A nanobody against a bacterial plasmid stabilization protein

A binder at this site on a bacterial plasmid stabilization protein faced a mixed surface. A strand lay beside helices whose leucines were interspersed with arginines and acidic residues, so covering the nonpolar patches meant accommodating the neighbouring charges too. All structures and binding outcomes described here were computed, and none was measured.

The target sequence was: MITLLAKAERDLRRIGPGPQRGRILAGLRDLDAGSDNLDTKALVGSAPWLRLRVGDYRVLYRDTDSAAGVVHVITRIVHRRELDRAVTTLPEG

The starting nanobody was: QVQLVESGGGSVQAGGSLRLSCAASGNISSIKQMGWFRQGPGKEREGVASILTSDGATYYTDSVKGRFTISQDNAKNTIYLQMNSLKPEDTAMYFCAGNNWTFSGGLYYDLYDYWGRGTQVTVSS

Modelled complex:
Amino acid sequence: MITLLAKAERDLRRIGPGPQRGRILAGLRDLDAGSDNLDTKALVGSAPWLRLRVGDYRVLYRDTDSAAGVVHVITRIVHRRELDRAVTTLPEG
Amino acid sequence: QVQLVESGGGSVQAGGSLRLSCAASGNISSIKQMGWFRQGPGKEREGVASILTSDGATYYTDSVKGRFTISQDNAKNTIYLQMNSLKPEDTAMYFCAGNNWTFSGGLYYDLYDYWGRGTQVTVSS
């Protein structure tokens, strides 16, 4: 399951329509499906936060459990050049 | 192989109410989320309200909070949009949408795979 938080929705709107946004949404669908071929990493020093790489973009998320299974909570979707700044704004976990 | 059919649109004076219905048919057991979207003249399609079929969680755009209520009747495979205190700015084509993957908090139209043809809502002053 994907939960798209308000900041992540605003990030998607800021990116705007186009091939990059289409690839990001496809990456989120693959994450929901539990695909094995995704480029995911733990963010060093920022447990429990993870990042999914989609081209030049980084999807910042964490996993939590629900009755329906794993929930991927998406907090930010940022260009790689903004990643360090976005990480400083993540809630401490 | 999912069909969504909206009904309940029409003309009403400002301050009035309308109730929209969206009946789903076909391979509906795979639908995890449904929502209402609207498109005014010359504008992008915008999210109005959504509901997760699994737990009934609802989400609303700010401009309709307190006035609109999304609900579901799982026995009839139907969602509703109760629209109260209607304003001329609510005038739009209203679309029902659904998808077979799990998204919450998302009122973003690119998240949805299935679409109805729309029903017109016109609010006159």
């Amino acid at each position: 399951m994907i939960t798209l938080l308000a900041k992540a929705e605003r990030d998607l709107r800021r990116i705007g329509p186009g091939p990059q946004r289409g690839r990001i949404l496809a990456g989120l669908r693959d994450l929901d499906a539990g695909s094995d071929n995704l480029d995911t990493k733990a963010l060093v020093g920022s447990a429990p936060w993870l990042r999914l790489r989609v081209g030049d973009y980084r999807v910042l998320y964490r996993d939590t459990d629900s009755a329906a299974g794993v929930v991927h909570v998406i907090t930010r979707i940022v260009h790689r050049r903004e990643l360090d700044r976005a990480v400083t704004t993540l809630p401490e976990g | 192989q999912v069909q969504l059919v909206e009904s309940g649109g029409g003309s009403v004076q400002a301050g009035g109410s309308l109730r929209l219905s969206c009946a789903a048919s076909g391979n509906i057991s795979s639908i995890k989320q449904m929502g209402w979207f609207r498109q005014g003249p010359g504008k992008e399609r915008e999210g109005v309200a959504s509901i997760l079929t699994s737990d009934g969680a609802t989400y609303y755009t700010d401009s309709v909070k307190g006035r609109f209520t999304i609900s579901q009747d799982n026995a009839k495979n139907t969602i509703y949009l109760q629209m109260n205190s209607l304003k001329p700015e609510d005038t739009a084509m209203y679309f029902c949408a659904g998808n077979n993957w799990t998204f919450s908090g998302g009122l973003y139209y690119d998240l949805y795979d299935y679409w109805g043809r729309g029903t017109q809502v016109t609010v006159s002053s």

Residues are numbered sequentially along each chain, without an antibody numbering scheme. The starting design, which served as the first lead, could not be placed on the target with confidence.

The first variant changed binder Gly106 to Asp in the CDR3 loop, and predicted affinity stayed about level. Neither design had a reliable pose to interpret, and the mutation was dropped.

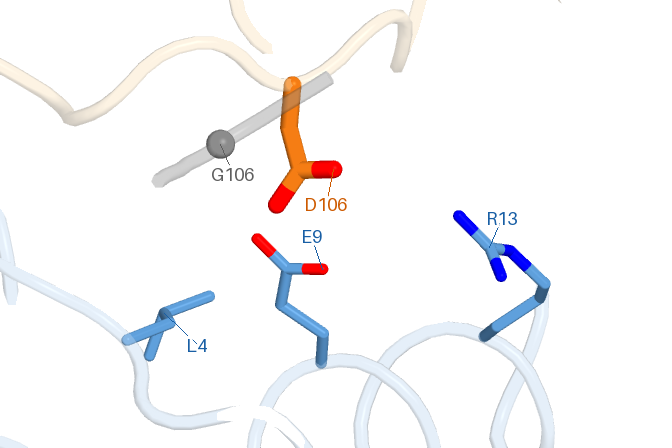
Gly106 to Asp near target Leu4, Glu9 and Arg13, with the old side chain gray, the new one orange and target residues blue. Dashes in these pictures mark polar contacts in a single prediction; the text follows the consensus of the predictions, so the two can differ.

Changing Asp110 to Glu, also in CDR3, raised predicted affinity greatly. A credible pose emerged, in which Glu110 formed a salt bridge with target Arg21, hydrogen-bonded to the backbone of Gly18 and packed against Arg21 and Gly22. The extra methylene may have helped the carboxylate reach its partners in this background. This variant became the current lead.

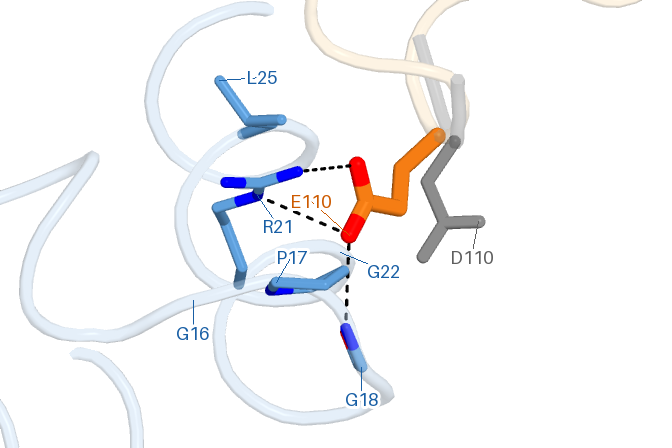
Asp110 to Glu near target Gly18, Arg21 and Gly22, with the old binder laid onto the new pose.

With Ser104 to Lys and Tyr108 to Phe in CDR3, predicted affinity rose. Ser104 had only grazed target Glu9, whereas Lys104 lay against Met1 and Thr3 and paired its backbone with Ile2 and Leu4, as adjacent strands do. Phe108 gave up the tyrosine's hydrogen bond to Glu9 but kept its packing on Leu12, Arg21 and Leu25 and extended it to Leu4, Glu9 and Arg13. Binder Glu110 lost its bond to Gly18. Either strand pairing or fuller burial of the ring could explain the gain, and both mutations were kept.

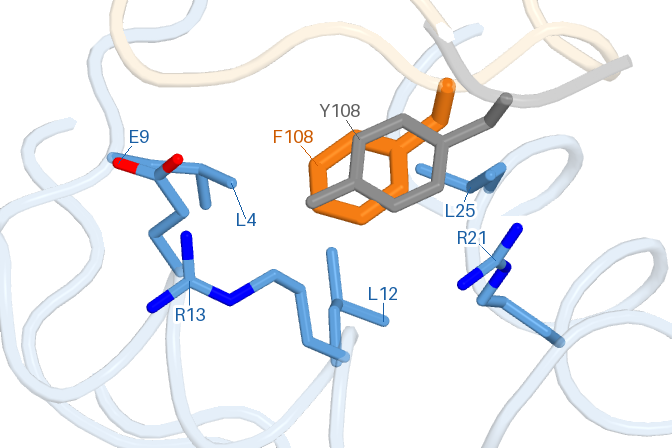
Tyr108 to Phe among target Leu4, Glu9, Leu12, Arg13, Arg21 and Leu25.

Thr102 to Pro in CDR3 left predicted affinity essentially unchanged. Proline lost the threonine's contact with target Met1, and binder Lys104 lost its hold on Ile2 and Thr3. New hydrogen bonds from Trp101 to target Asp32 and from Glu110 to Gly18 may have compensated. Threonine stayed.

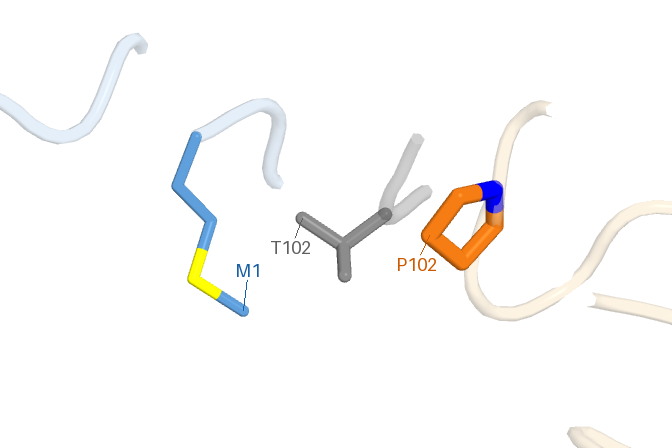
Thr102 to Pro beside target Met1.

Predicted affinity fell when Trp101 to Tyr was combined with Asp113 to Ser in CDR3. Tryptophan had covered target Leu28 and Arg29, but the smaller tyrosine reached only Arg29. Serine could not replace the aspartate's salt bridge to that arginine, and binder Tyr59 lost a hydrogen bond to Glu9. Any of these losses could have mattered, and neither mutation was retained.

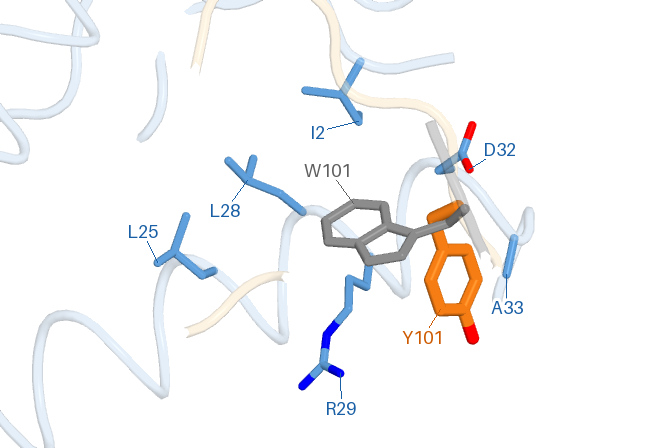
Trp101 to Tyr near target Leu28, Arg29 and Asp32.

The CDR3 pair Phe103 to Leu and Phe108 to Asp lowered predicted affinity sharply. No dependable pose remained. Phe103 had rested on target Ile2, Leu4, Leu25 and Leu28, and Phe108 on an overlapping, leucine-rich patch. A carboxylate among leucines and near Glu9 would probably be costly, although this variant could not separate the mutations. Both were discarded.

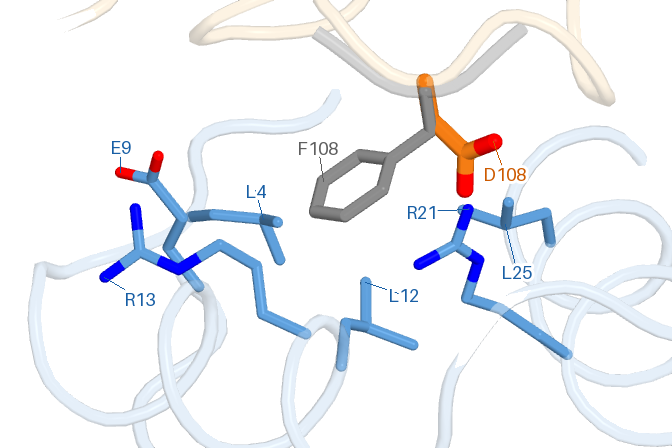
Phe108 to Asp near target Leu4, Glu9, Leu12 and Leu25, with the variant laid onto the earlier design's pose.

Ile28 to Thr, in the binder's CDR1, made little difference to predicted affinity. Neither residue made lasting contact with the target. A new hydrogen bond from the backbone of binder Leu111 to target Arg29 brought no evident benefit, and the current lead stood.

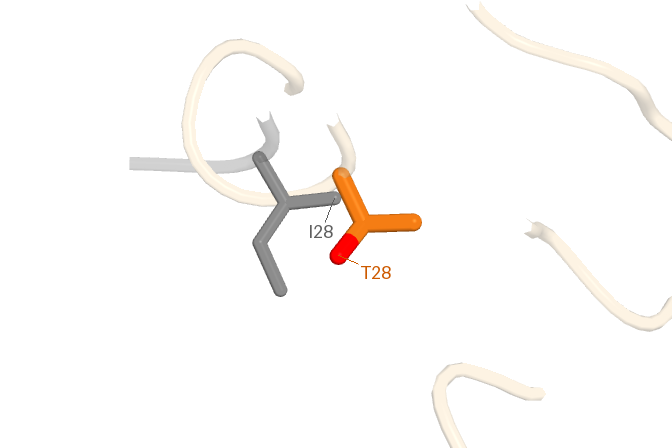
Ile28 to Thr, with no target residue close enough to be drawn.

Gly106 to Leu together with Tyr109 to Lys in CDR3 produced a large fall in predicted affinity. The glycine had skimmed target Glu9, while leucine packed on Leu4. Lysine kept little of the tyrosine's contact with Pro17. Although binder Glu110 regained its bond to Gly18, Thr102 left Met1, Phe103 left Leu25 and Lys104 lost its backbone bond to Ile2. These scattered losses suggested a displaced loop, and the pair was set aside.

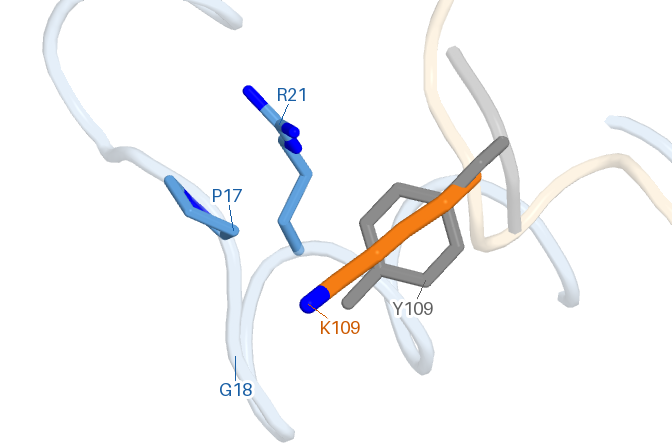
Tyr109 to Lys near target Pro17, Gly18 and Arg21.

When Gly106 to Glu was tried alone, predicted affinity fell. Glutamate gained a salt bridge to target Arg13, a hydrogen bond from its backbone to Glu9 and packing on both, but it also brought negative charge close to Glu9. Binder Tyr59, Phe103 and Lys104 lost contacts with Glu9, Leu25 and Thr3, respectively. Repulsion or the loss of glycine's flexibility may have outweighed the new bonds, so glycine remained.

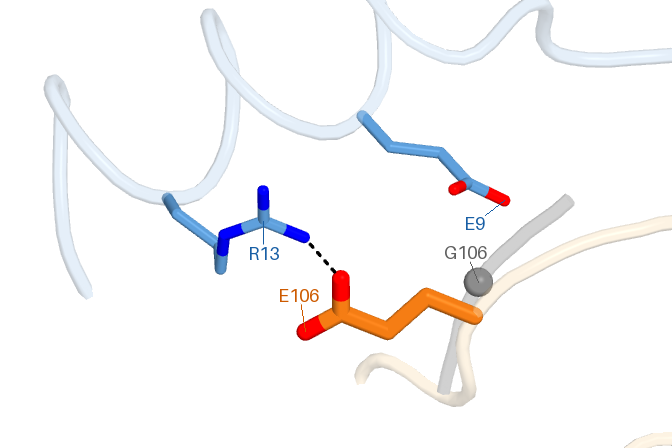
Gly106 to Glu beside target Glu9 and Arg13.

Tyr59 to Lys in CDR2 held predicted affinity roughly steady. A salt bridge replaced the hydrogen bond to target Glu9, apparently an even exchange, and the mutation was not adopted.

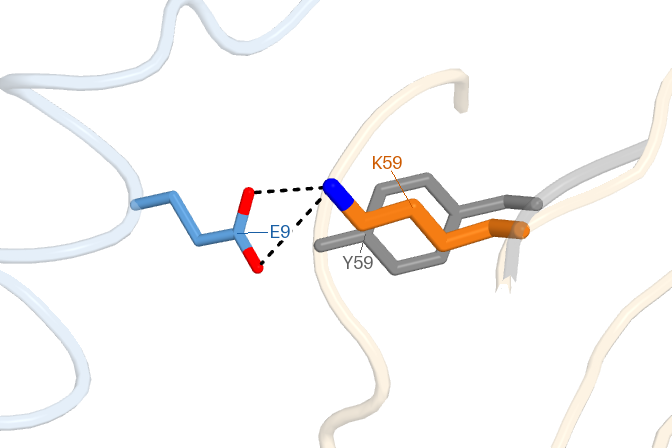
Tyr59 to Lys facing target Glu9.

Combining Phe103 to Leu with Lys104 to Trp in CDR3 raised predicted affinity. Leu103 kept target Ile2 and Leu4 but no longer reached Leu25 or Leu28. Trp104 preserved the backbone pairing and the contact with Met1, though not with Thr3. Binder Tyr59 lost its bond to Glu9, and Thr102 its packing on Met1. The contacts did not explain the gain, but leucine's acceptance here pointed to Asp108 as the likelier cause of the earlier lost pose. Both mutations entered the current lead.

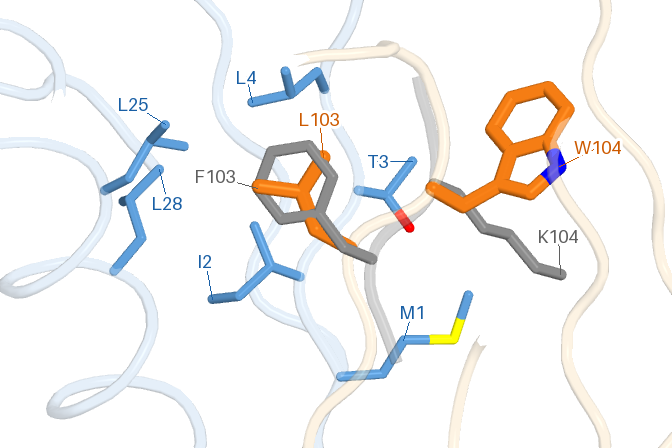
Phe103 to Leu and Lys104 to Trp near target Met1, Ile2, Thr3 and Leu4.

For Tyr109 to Phe with Leu111 to Ala in CDR3, predicted affinity rose. The ring at 109 still lay on target Pro17 without its hydroxyl. Alanine packed on Leu25, which the larger leucine had merely brushed, and binder Phe108 re-established contact with Leu4. The smaller residue may have let the loop settle closer, though neither mutation was tested alone. Both were carried forward.

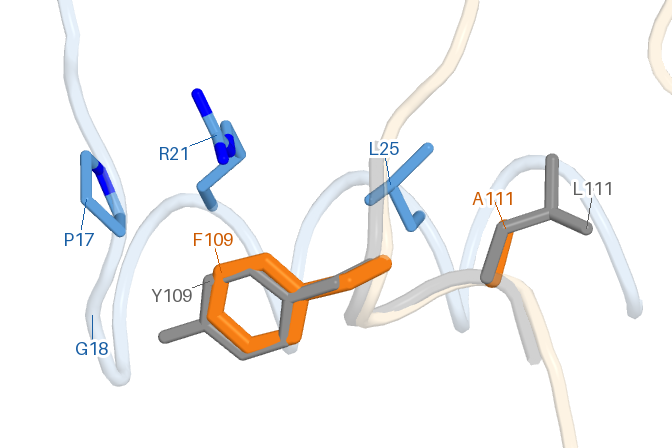
Tyr109 to Phe and Leu111 to Ala near target Pro17 and Leu25.

Reverting Glu110 to Asp scarcely altered predicted affinity. Aspartate kept the salt bridge to target Arg21 and contact with Leu25, but lost the Gly18 bond and the packing on Arg21 and Gly22. Binder Trp101 took up contact with Leu25 as Phe108 left it, and the Leu107 backbone bonded to Arg13. Glutamate was kept, but its length seemed to matter less in this remodelled loop than at the start.

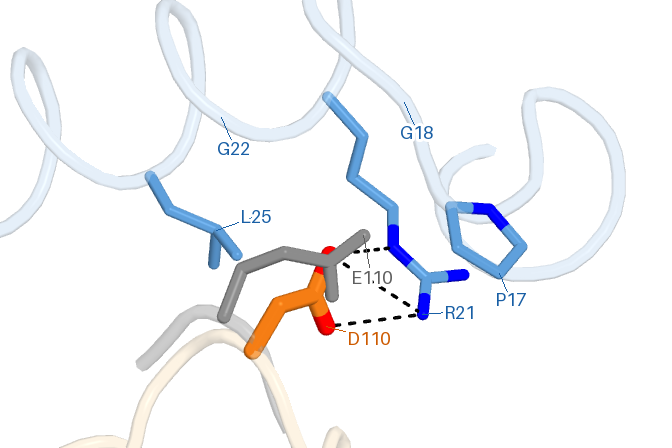
Glu110 to Asp near target Gly18, Arg21, Gly22 and Leu25.

Leu103 to Ile in CDR3 was also neutral for predicted affinity. Both isomers packed on target Ile2 and Leu4, suggesting that branching mattered little there. Leucine stayed.

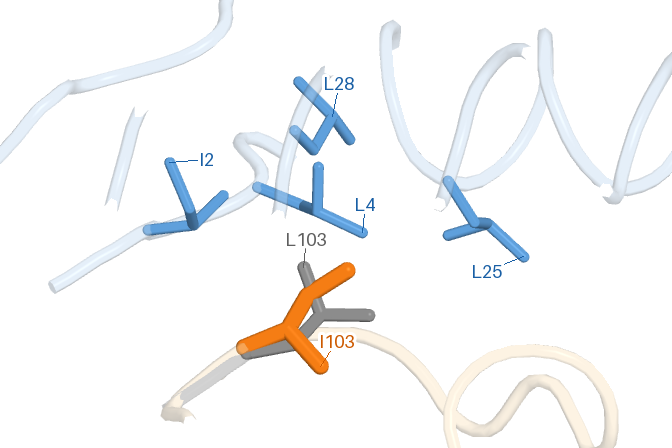
Leu103 to Ile against target Ile2 and Leu4.

With Gly105 to Leu in CDR3, predicted affinity dropped steeply. Glycine had lightly touched target Leu4 and Glu9, whereas leucine packed on Leu25. Binder Trp101 came away from Ile2 and Asp32, and Thr102 lost its backbone bond to Ile2. The added bulk probably shifted the loop along the target strand, and the mutation was rejected.

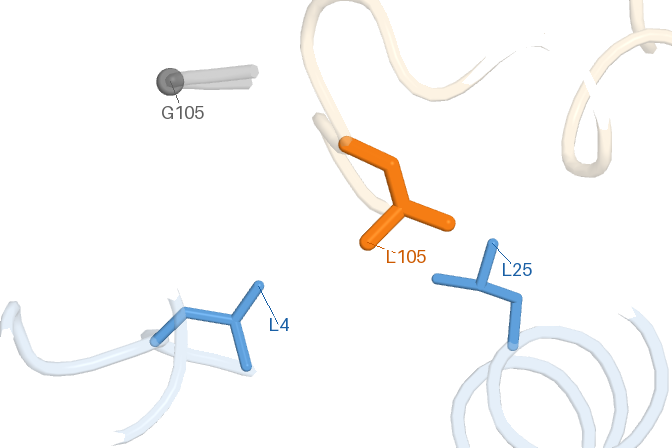
Gly105 to Leu near target Leu4 and Leu25, with the old binder laid onto the new pose.

Tyr59 to Asp in CDR2, paired with Glu110 to Asn in CDR3, caused predicted affinity to fall a long way. Tyr59 had been only just in contact with target Glu9, and aspartate made no stable contact. Asn110 retained only Leu25, losing Gly18, Gly22 and the Arg21 salt bridge, while binder Phe108 slipped off Leu25. Since the similarly sized Asp110 had been tolerated, lost charge was a plausible cause, although an acid at 59 might also have disfavoured the approach to Glu9. Neither mutation was kept.

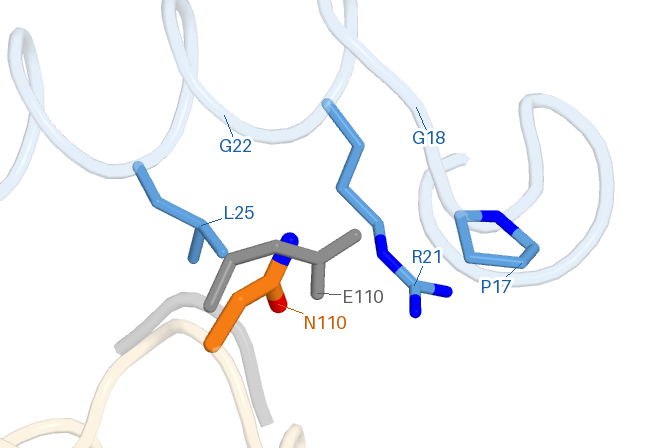
Glu110 to Asn near target Gly18, Arg21, Gly22 and Leu25.

The best design overall carried Leu103, Trp104, Phe108, Phe109, Glu110 and Ala111. It had a confidently modelled interface and far higher predicted affinity than the start.

Its sequence was: QVQLVESGGGSVQAGGSLRLSCAASGNISSIKQMGWFRQGPGKEREGVASILTSDGATYYTDSVKGRFTISQDNAKNTIYLQMNSLKPEDTAMYFCAGNNWTLWGGLFFEAYDYWGRGTQVTVSS

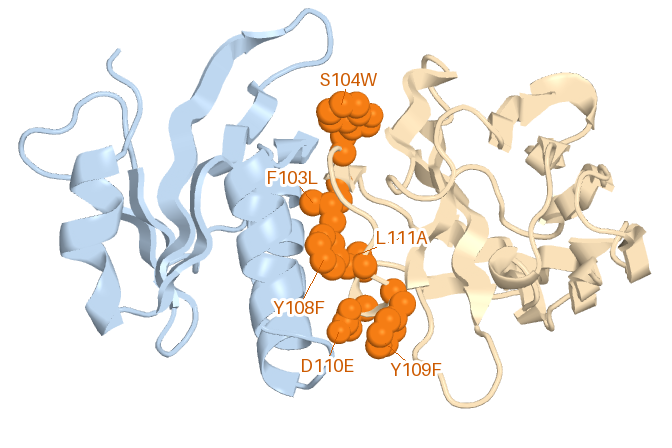
The final complex, with the target pale blue, the binder pale orange and side chains that differ from the start as orange spheres.

The predictions favoured an interface carried by CDR3. Binder positions 102 and 104 paired their backbones with the target strand at Ile2 and Leu4, with an aliphatic side chain sufficing at 103 and tryptophan at 104 resting on Met1. The preferred nonpolar cover came from Trp101 over target Leu28 and Arg29, Phe108 among Leu4, Leu12 and Leu25, an aromatic ring at 109 on Pro17 and a small residue at 111 against Leu25. Acids at 110 and 113 met target Arg21 and Arg29, and binder Asn100 also hydrogen-bonded to Arg29. The predictions argued against bulk at Gly105 and glutamate at Gly106. On the less certain evidence of paired mutations, they also disfavoured charge at 108 or 109, leucine at 106, a smaller ring at 101 and the loss of either acid.